# Variants of a minibinder against a putative transmembrane anchor protein

The target is a putative transmembrane anchor protein from Hyphomicrobiales.

Target sequence: MQTTPQQGSSILDRIIREFGVSAAYAQDAMRTDEMSVTLQPGEATEIKLTMVKGAKATYVWTTVGGGVNYDMHADGNSGETTSYKKGRAEPTDSGEMEAAFDGKHGWFWRNRTGGAVTITLKTNGAYSDIKRVM

Starting binder sequence: SRRHNRLFLRLARTNPEMRRAYELVLAEFEARVAASGGTPTEEQLEDFDDMLMRLYFAFHDEIQAALAAQ

The predicted pose of the binder on its target:
Amino acid sequence: MQTTPQQGSSILDRIIREFGVSAAYAQDAMRTDEMSVTLQPGEATEIKLTMVKGAKATYVWTTVGGGVNYDMHADGNSGETTSYKKGRAEPTDSGEMEAAFDGKHGWFWRNRTGGAVTITLKTNGAYSDIKRVM
Amino acid sequence: SRRHNRLFLRLARTNPEMRRAYELVLAEFEARVAASGGTPTEEQLEDFDDMLMRLYFAFHDEIQAALAAQ
């Protein structure tokens, strides 16, 4: 909550005071990021978000130069693993990712075309870090 | 990617977590091939190789540490 129109009368303000939740904490949990990667023929990369279980992030990625094979997947801090979504030779995907466990949640892309492909990923949501693995 | 796959398999000989991960990926590949007539399709071979690259990324830190230790 950014502001209230009245001191002490907001239900949200009372909940924050009663349970000790900071509005600044809620705001710091939301990030927006954009990353671009160019893959030569045969190359692959991964970009991962650090998320806690139940956190949500929306995303869109698009390519220039051709389609990519992709796997939106995650590796948990306690050894969990899952695949949320896969595709072959696709130029784009978008949606919402909800973290099934604490860990690293994100995307593997592979360029199997004969030319360079540039991927641009945009993310918005509740994650503490975004990192390209390779 | 053939170099990355060979390195992964060499290190997996003595790393149980890498070996188990490889065995799971291999078993899925073999099951898919068996379900489709026993001869791998080009798509199945590509999918298998993509999964091996994902294993390489997943164990990147372990691989770098092993190479540094000689």

All structures and effects on binding come from a model's assessment of the predicted interface, and none is measured.

## Serine in place of Arg54

Serine in place of Arg54, in binder helix 3, leaves predicted affinity about the same. Arginine forms a salt bridge with target Asp71, hydrogen bonds to His73 and lies against Phe108. Serine keeps only the Phe108 contact, suggesting that the polar interactions add little. The starting sequence remains the working design.

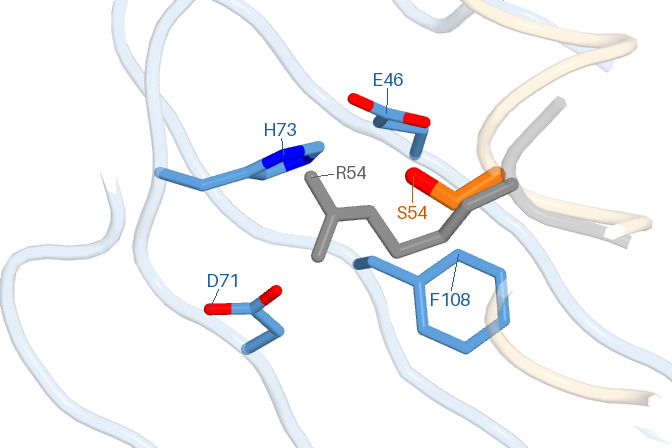
Serine (orange) in place of binder Arg54 (gray), with target Glu46, Asp71, His73 and Phe108 in blue. Here and below, any dashes link polar atoms that lie close in one sampled model; the text counts only contacts that most of the models share.

## Tyrosine in place of Asp49

Tyrosine in place of Asp49, in helix 3, is predicted to destabilize the complex greatly. The aspartate pairs with target Arg110 and Arg112, whereas the variant cannot be placed reliably. A bulky, neutral ring probably cannot stand in for that negative charge.

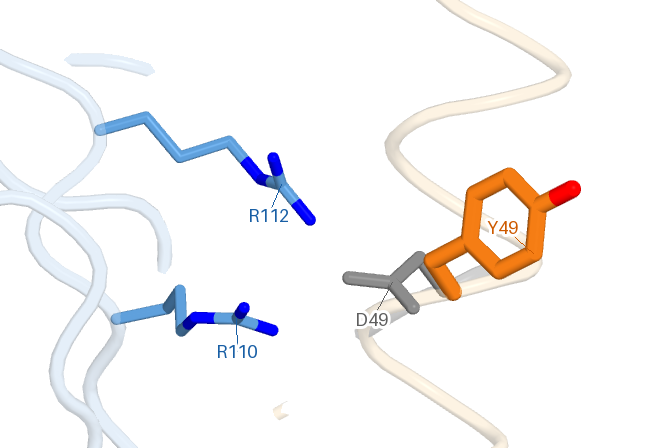
Tyrosine in place of Asp49, overlaid on the earlier pose beside target Arg110 and Arg112.

## Serine in place of Met53 and glutamine in place of Phe57

With serine in place of Met53 and glutamine in place of Phe57, the binder comes out far behind in the prediction. Both original helix 3 residues touch target Phe108, and the phenylalanine also covers target Ala44, Thr45, Glu46 and Met134. No dependable binding mode remains. Lost nonpolar packing is a plausible cause, though neither edit is isolated.

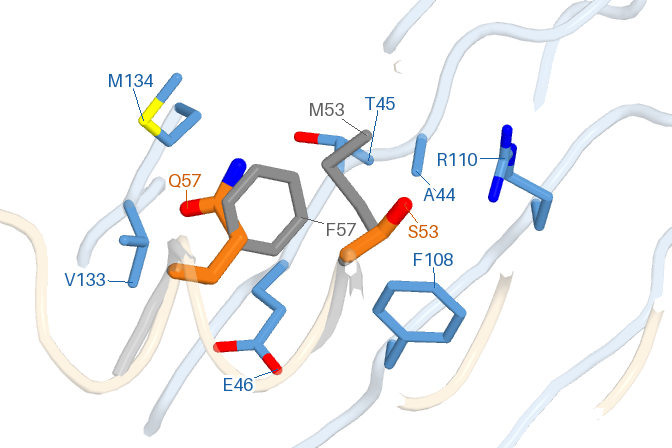
Serine and glutamine in place of Met53 and Phe57, overlaid on the earlier pose near target Ala44, Phe108 and Met134.

## Arginine in place of Glu30

Arginine in place of Glu30 is about level by the score and is not kept. Neither side chain at this helix 2 position contacts the target consistently, which may explain why charge reversal is tolerated.

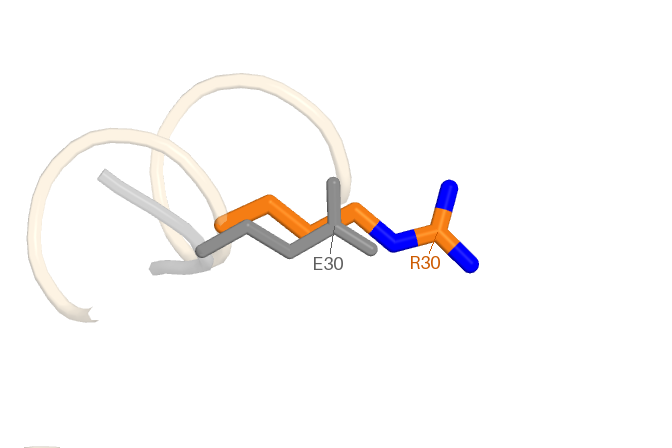
Arginine in place of Glu30, with no target residue near enough to draw.

## Aspartate in place of Ala58

Aspartate in place of Ala58, in helix 3, is expected to enhance affinity. Alanine has no lasting contact, but aspartate forms a salt bridge with target Lys48 and a hydrogen bond to His73. Elsewhere, binder Glu28 gains a bridge to target Lys86, and binder Arg54 loses its His73 hydrogen bond. The gains apparently outweigh repulsion from nearby target Glu46 and Asp75. This variant becomes the working design.

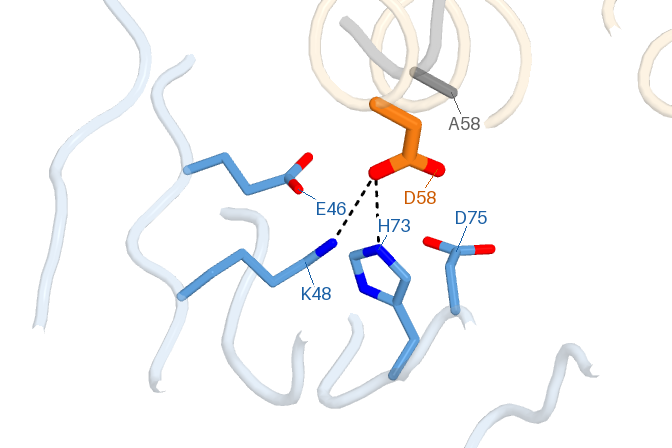
Aspartate in place of Ala58, with target Glu46, Lys48, His73 and Asp75.

## Glycine in place of Arg54

The prediction hardly moves with glycine in place of Arg54. The salt bridge to target Asp71 and the packing against His73 disappear, leaving only glancing contact with target Glu46 and Phe108. Arginine stays in the working design, although its side chain again seems dispensable.

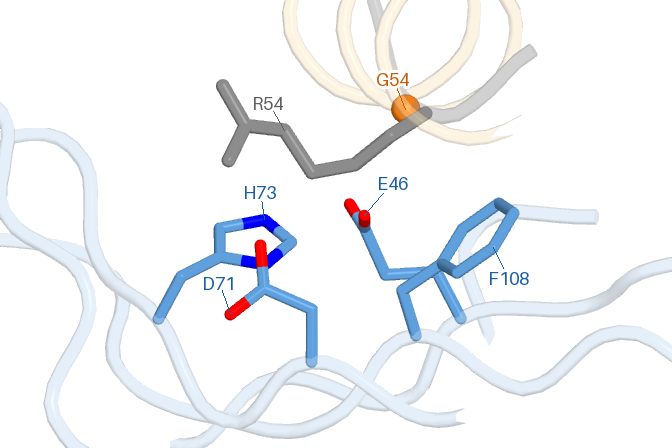
Glycine in place of Arg54, with target Glu46, Asp71, His73 and Phe108.

## Glutamate in place of Asp61

Glutamate in place of Asp61, in helix 3, has no clear effect on expected affinity. The longer acid loses the salt bridge to target Lys131, so that pairing probably contributes little. Aspartate is retained.

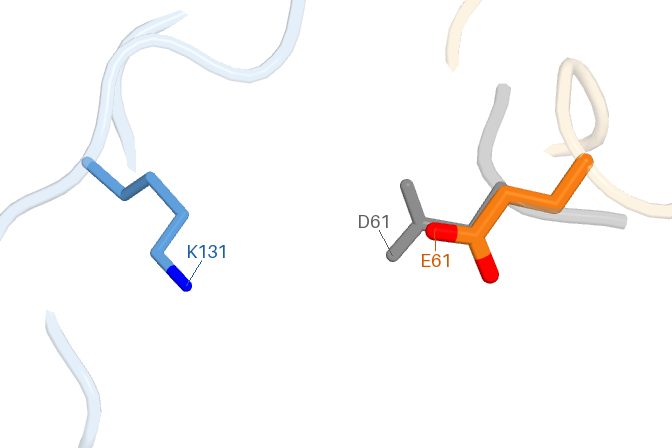
Glutamate in place of Asp61, beside target Lys131.

## Methionine in place of His60

A variant with methionine in place of His60 roughly ties with the working design in the prediction and is set aside. The helix 3 histidine rests against target Val133 and Met134. Methionine touches only Met134, suggesting some latitude in how this nonpolar patch is covered.

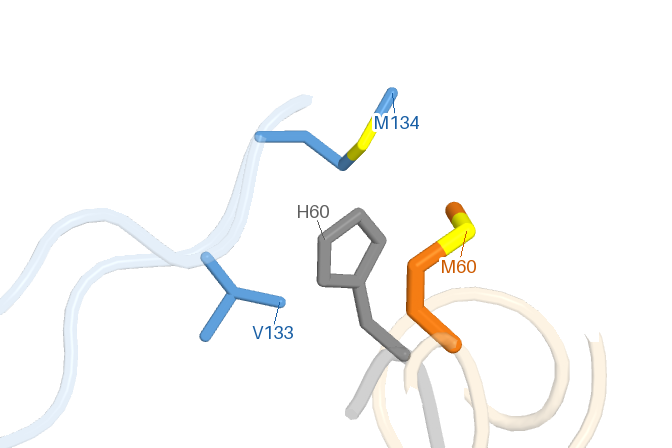
Methionine in place of His60, with target Val133 and Met134.

## Glycine in place of Asp50 and asparagine in place of Asp58

Together, glycine in place of Asp50 and asparagine in place of Asp58 are expected to reduce affinity sharply. Binder Asp50 pairs with target Arg110 and Arg112, hydrogen bonds to Asn69 and touches Phe108, while binder Asp58 pairs with target Lys48. Without these acids, docking is uncertain. Lost charge pairing is a likely cause, and glycine may also loosen helix 3, but the edits' shares are unknown.

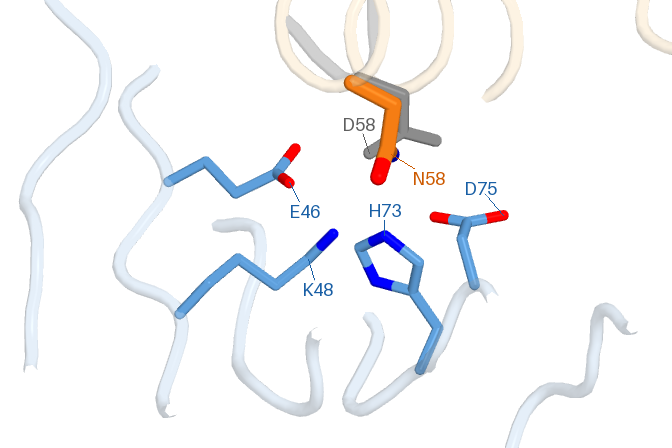
Asparagine in place of Asp58, overlaid on the earlier pose with target Glu46, Lys48, His73 and Asp75.

## Arginine in place of Glu43

Arginine in place of Glu43, in helix 3, is far inferior by the score. Glutamate lies along target Arg88 and forms a salt bridge with it. The variant finds no convincing orientation, plausibly because the edit turns attraction into repulsion.

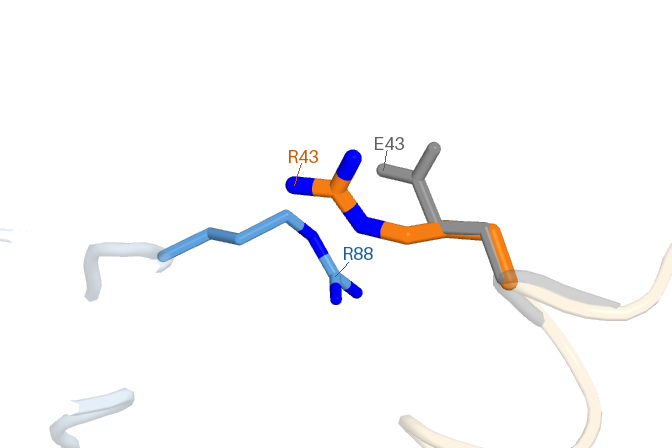
Arginine in place of Glu43, overlaid on the earlier pose beside target Arg88.

## Aspartate in place of Glu46 and tyrosine in place of Asp58

Aspartate in place of binder Glu46, combined with tyrosine in place of Asp58, is predicted to destabilize the complex severely. The shorter helix 3 acid trades a salt bridge with target Arg88 for one with Arg112. Tyrosine leans on target Asp75 and gives up Lys48 and His73. Binder Glu28 loses its bridge to target Lys86, while binder Arg54 regains its His73 hydrogen bond. This variant alone cannot separate the two edits.

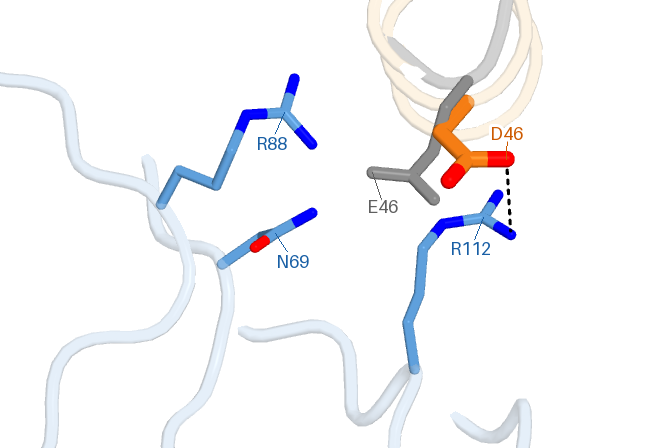
Aspartate in place of binder Glu46, with target Asn69, Arg88 and Arg112.

## Tyrosine in place of Asp58

On its own, tyrosine in place of Asp58 comes out behind in the prediction. Contact with target Asp75 again replaces the bonds to Lys48 and His73. Binder Arg54 recovers its His73 hydrogen bond, but binder Glu28 and Asp50 lose their links to target Lys86 and Asn69, respectively. The setback is smaller than for the double edit, implying that shortening binder Glu46 adds a cost there.

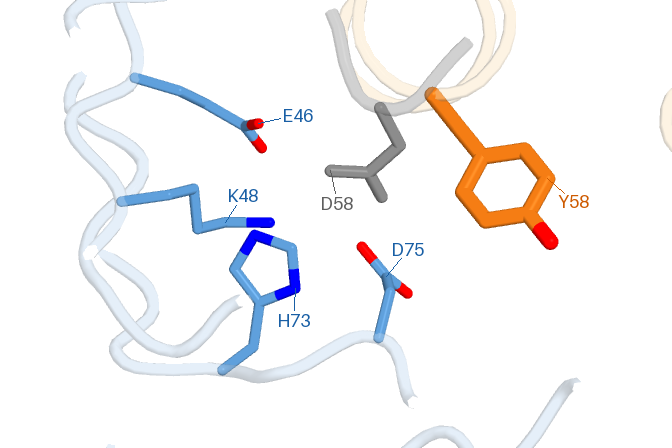
Tyrosine in place of Asp58, with target Glu46, Lys48, His73 and Asp75.

## Leucine in place of Glu28

Leucine in place of Glu28, in helix 2, is expected to reduce affinity greatly. Leucine cannot form the salt bridge to target Lys86, and the binder's placement becomes unreliable. The acid appears important, although the starting design docks without this bridge, so its loss may not be the whole explanation.

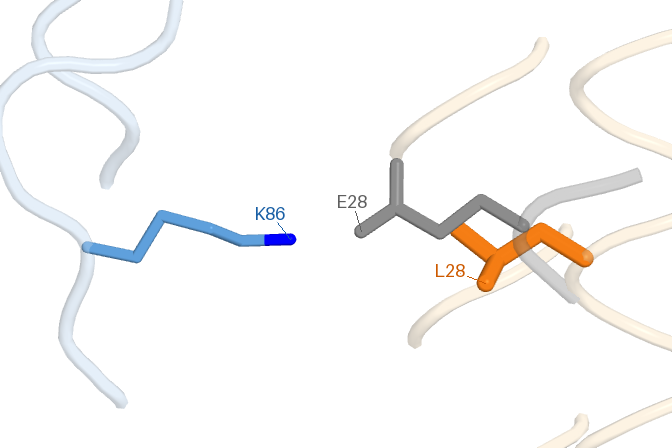
Leucine in place of Glu28, overlaid on the earlier pose beside target Lys86.

## Glutamate in place of Arg32 and asparagine in place of Arg54

The variant with glutamate in place of Arg32 and asparagine in place of Arg54 is inferior by the score. The helix 2 edit removes a positive charge near target Lys86 but makes no stable contact. Asparagine hydrogen bonds to target His73 and touches Phe108, without the Asp71 bridge. Binder Glu28 also loses its pairing with Lys86. Since position 54 tolerates serine and glycine, Glu32 may be responsible, but it is not tested alone.

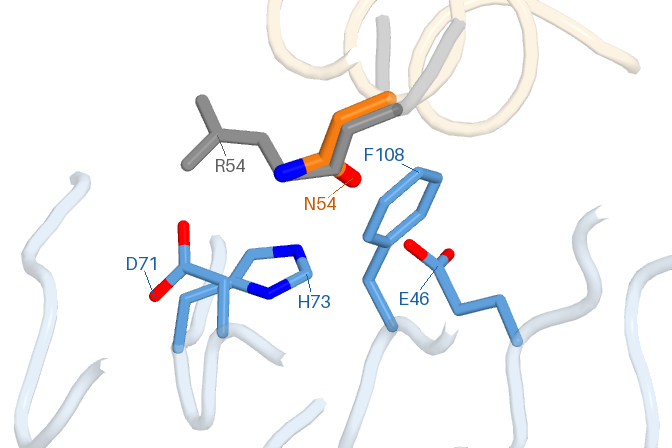
Asparagine in place of Arg54, with target Glu46, Asp71, His73 and Phe108.

## Aspartate in place of Met53 and leucine in place of Phe57

Aspartate in place of Met53 and leucine in place of Phe57 are jointly predicted to stabilize the complex. Aspartate still touches target Phe108 and adds a salt bridge to Arg110. Leucine covers the same target residues as phenylalanine: Ala44, Thr45, Glu46, Phe108, Val133 and Met134. Binder Glu46 loses a backbone hydrogen bond to target Arg112.

Unlike the serine and glutamine pair, this combination adds a complementary charge and keeps position 57 nonpolar, which may explain the difference. Neither edit can be credited alone, and both enter the working design.

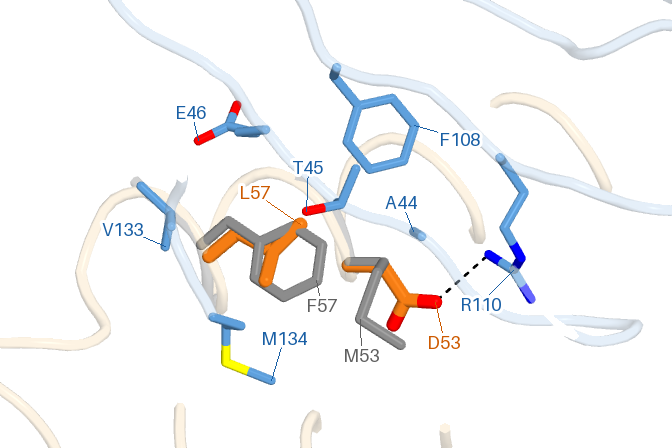
Aspartate and leucine in place of Met53 and Phe57, with target Ala44, Phe108, Arg110 and Met134.

## Isoleucine in place of Tyr56

Predicted stability is essentially unchanged with isoleucine in place of Tyr56, and the edit is not adopted. Neither residue at this helix 3 position engages the target persistently. Binder Asp61 loses its bridge to target Lys131, again at no evident cost.

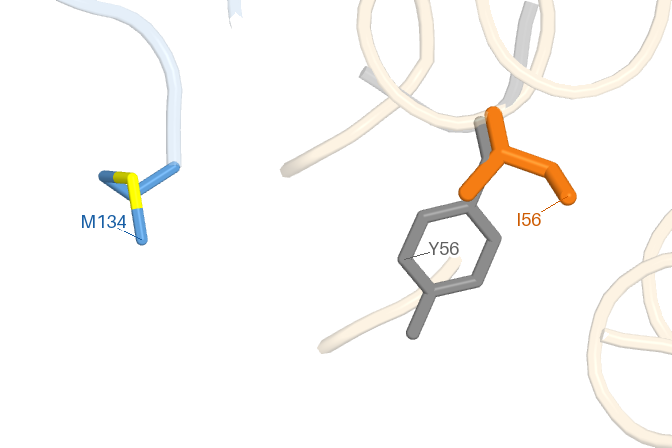
Isoleucine in place of Tyr56, near target Met134.

## Lysine in place of both Asp50 and Asp58

Lysine in place of both Asp50 and Asp58 puts the binder far behind in the prediction. Acids that paired with target Arg110, Arg112 and Lys48 become positive, and no trustworthy complex emerges. Repulsion is plausible, although removing both charges is already very costly in the glycine and asparagine variant.

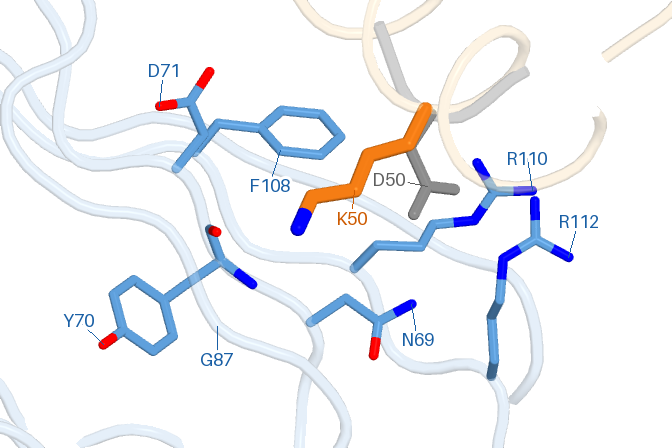
Lysine in place of Asp50, overlaid on the earlier pose near target Asn69, Phe108, Arg110 and Arg112.

## Glutamate in place of Asp50

Glutamate in place of Asp50 is predicted to destabilize the complex greatly. The binder docks differently, and this acid leaves target Asn69, Phe108, Arg110 and Arg112. It instead pairs with target Lys48, close to the like charges of target Glu46 and Asp75. Charge alone seems insufficient, and the original site may not accommodate an extra methylene group.

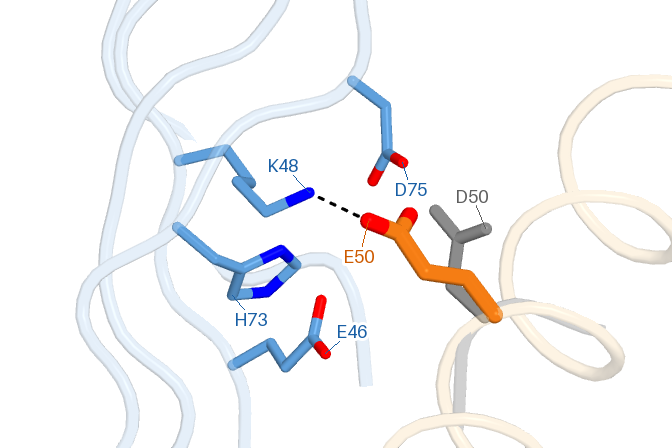
Glutamate in place of Asp50, with the earlier binder overlaid on the new pose near target Glu46, Lys48, His73 and Asp75.

## Glutamate in place of Asp53

Glutamate in place of Asp53 is superior by the score and joins the working design. The longer side chain lies against target Phe108 and Arg110, without aspartate's salt bridge. Binder Glu46 gains a hydrogen bond to target Asn69, while binder Asp50 stops packing against Arg110 but keeps its charge pairing. The added reach may improve packing while retaining a negative charge near the target's arginines.

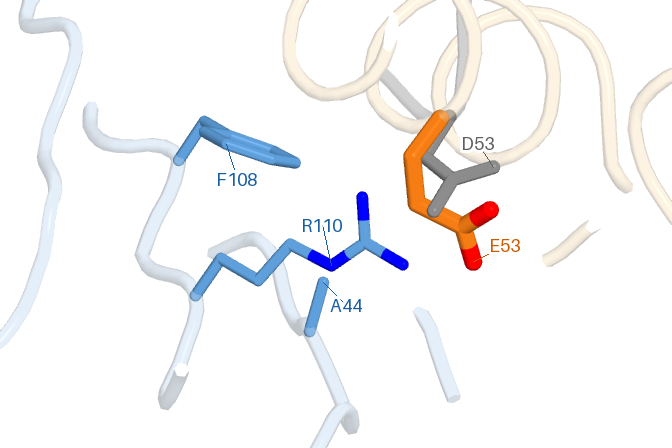
Glutamate in place of Asp53, with target Ala44, Phe108 and Arg110.

## The design with Glu53, Leu57 and Asp58

The best design overall carries glutamate in place of Met53, leucine in place of Phe57 and aspartate in place of Ala58. It comes out far ahead of the start in the prediction, with a confidently modelled interface.

Final binder sequence: SRRHNRLFLRLARTNPEMRRAYELVLAEFEARVAASGGTPTEEQLEDFDDMLERLYLDFHDEIQAALAAQ

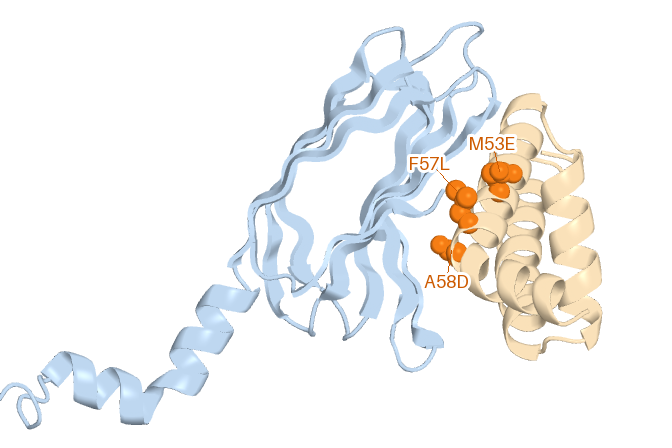
The final complex, with the target in pale blue, the binder in pale orange and side chains that differ from the start as orange spheres.

The predictions favor an acidic face on binder helix 3, set against target Arg88, Arg110 and Arg112. Binder Glu43, Asp49 and Asp50 are each highly sensitive to the edits tried, and Glu46 and the untested Asp47 complete this network. Length matters alongside charge: aspartate is preferred at 50, and glutamate at 53 and probably at 46. Binder Asp58 and Glu28 extend the favored pairing to target Lys48 and Lys86. A nonpolar residue such as leucine at 57 appears to suit the surface around target Phe108 and Met134.

Binder positions 30, 54, 56, 60 and 61 tolerate the single edits tried, so a modelled contact is not always an important one. The predictions argue against neutralizing or reversing the key acids, replacing them with bulky side chains, making 53 and 57 both neutral and polar, or treating aspartate and glutamate as interchangeable.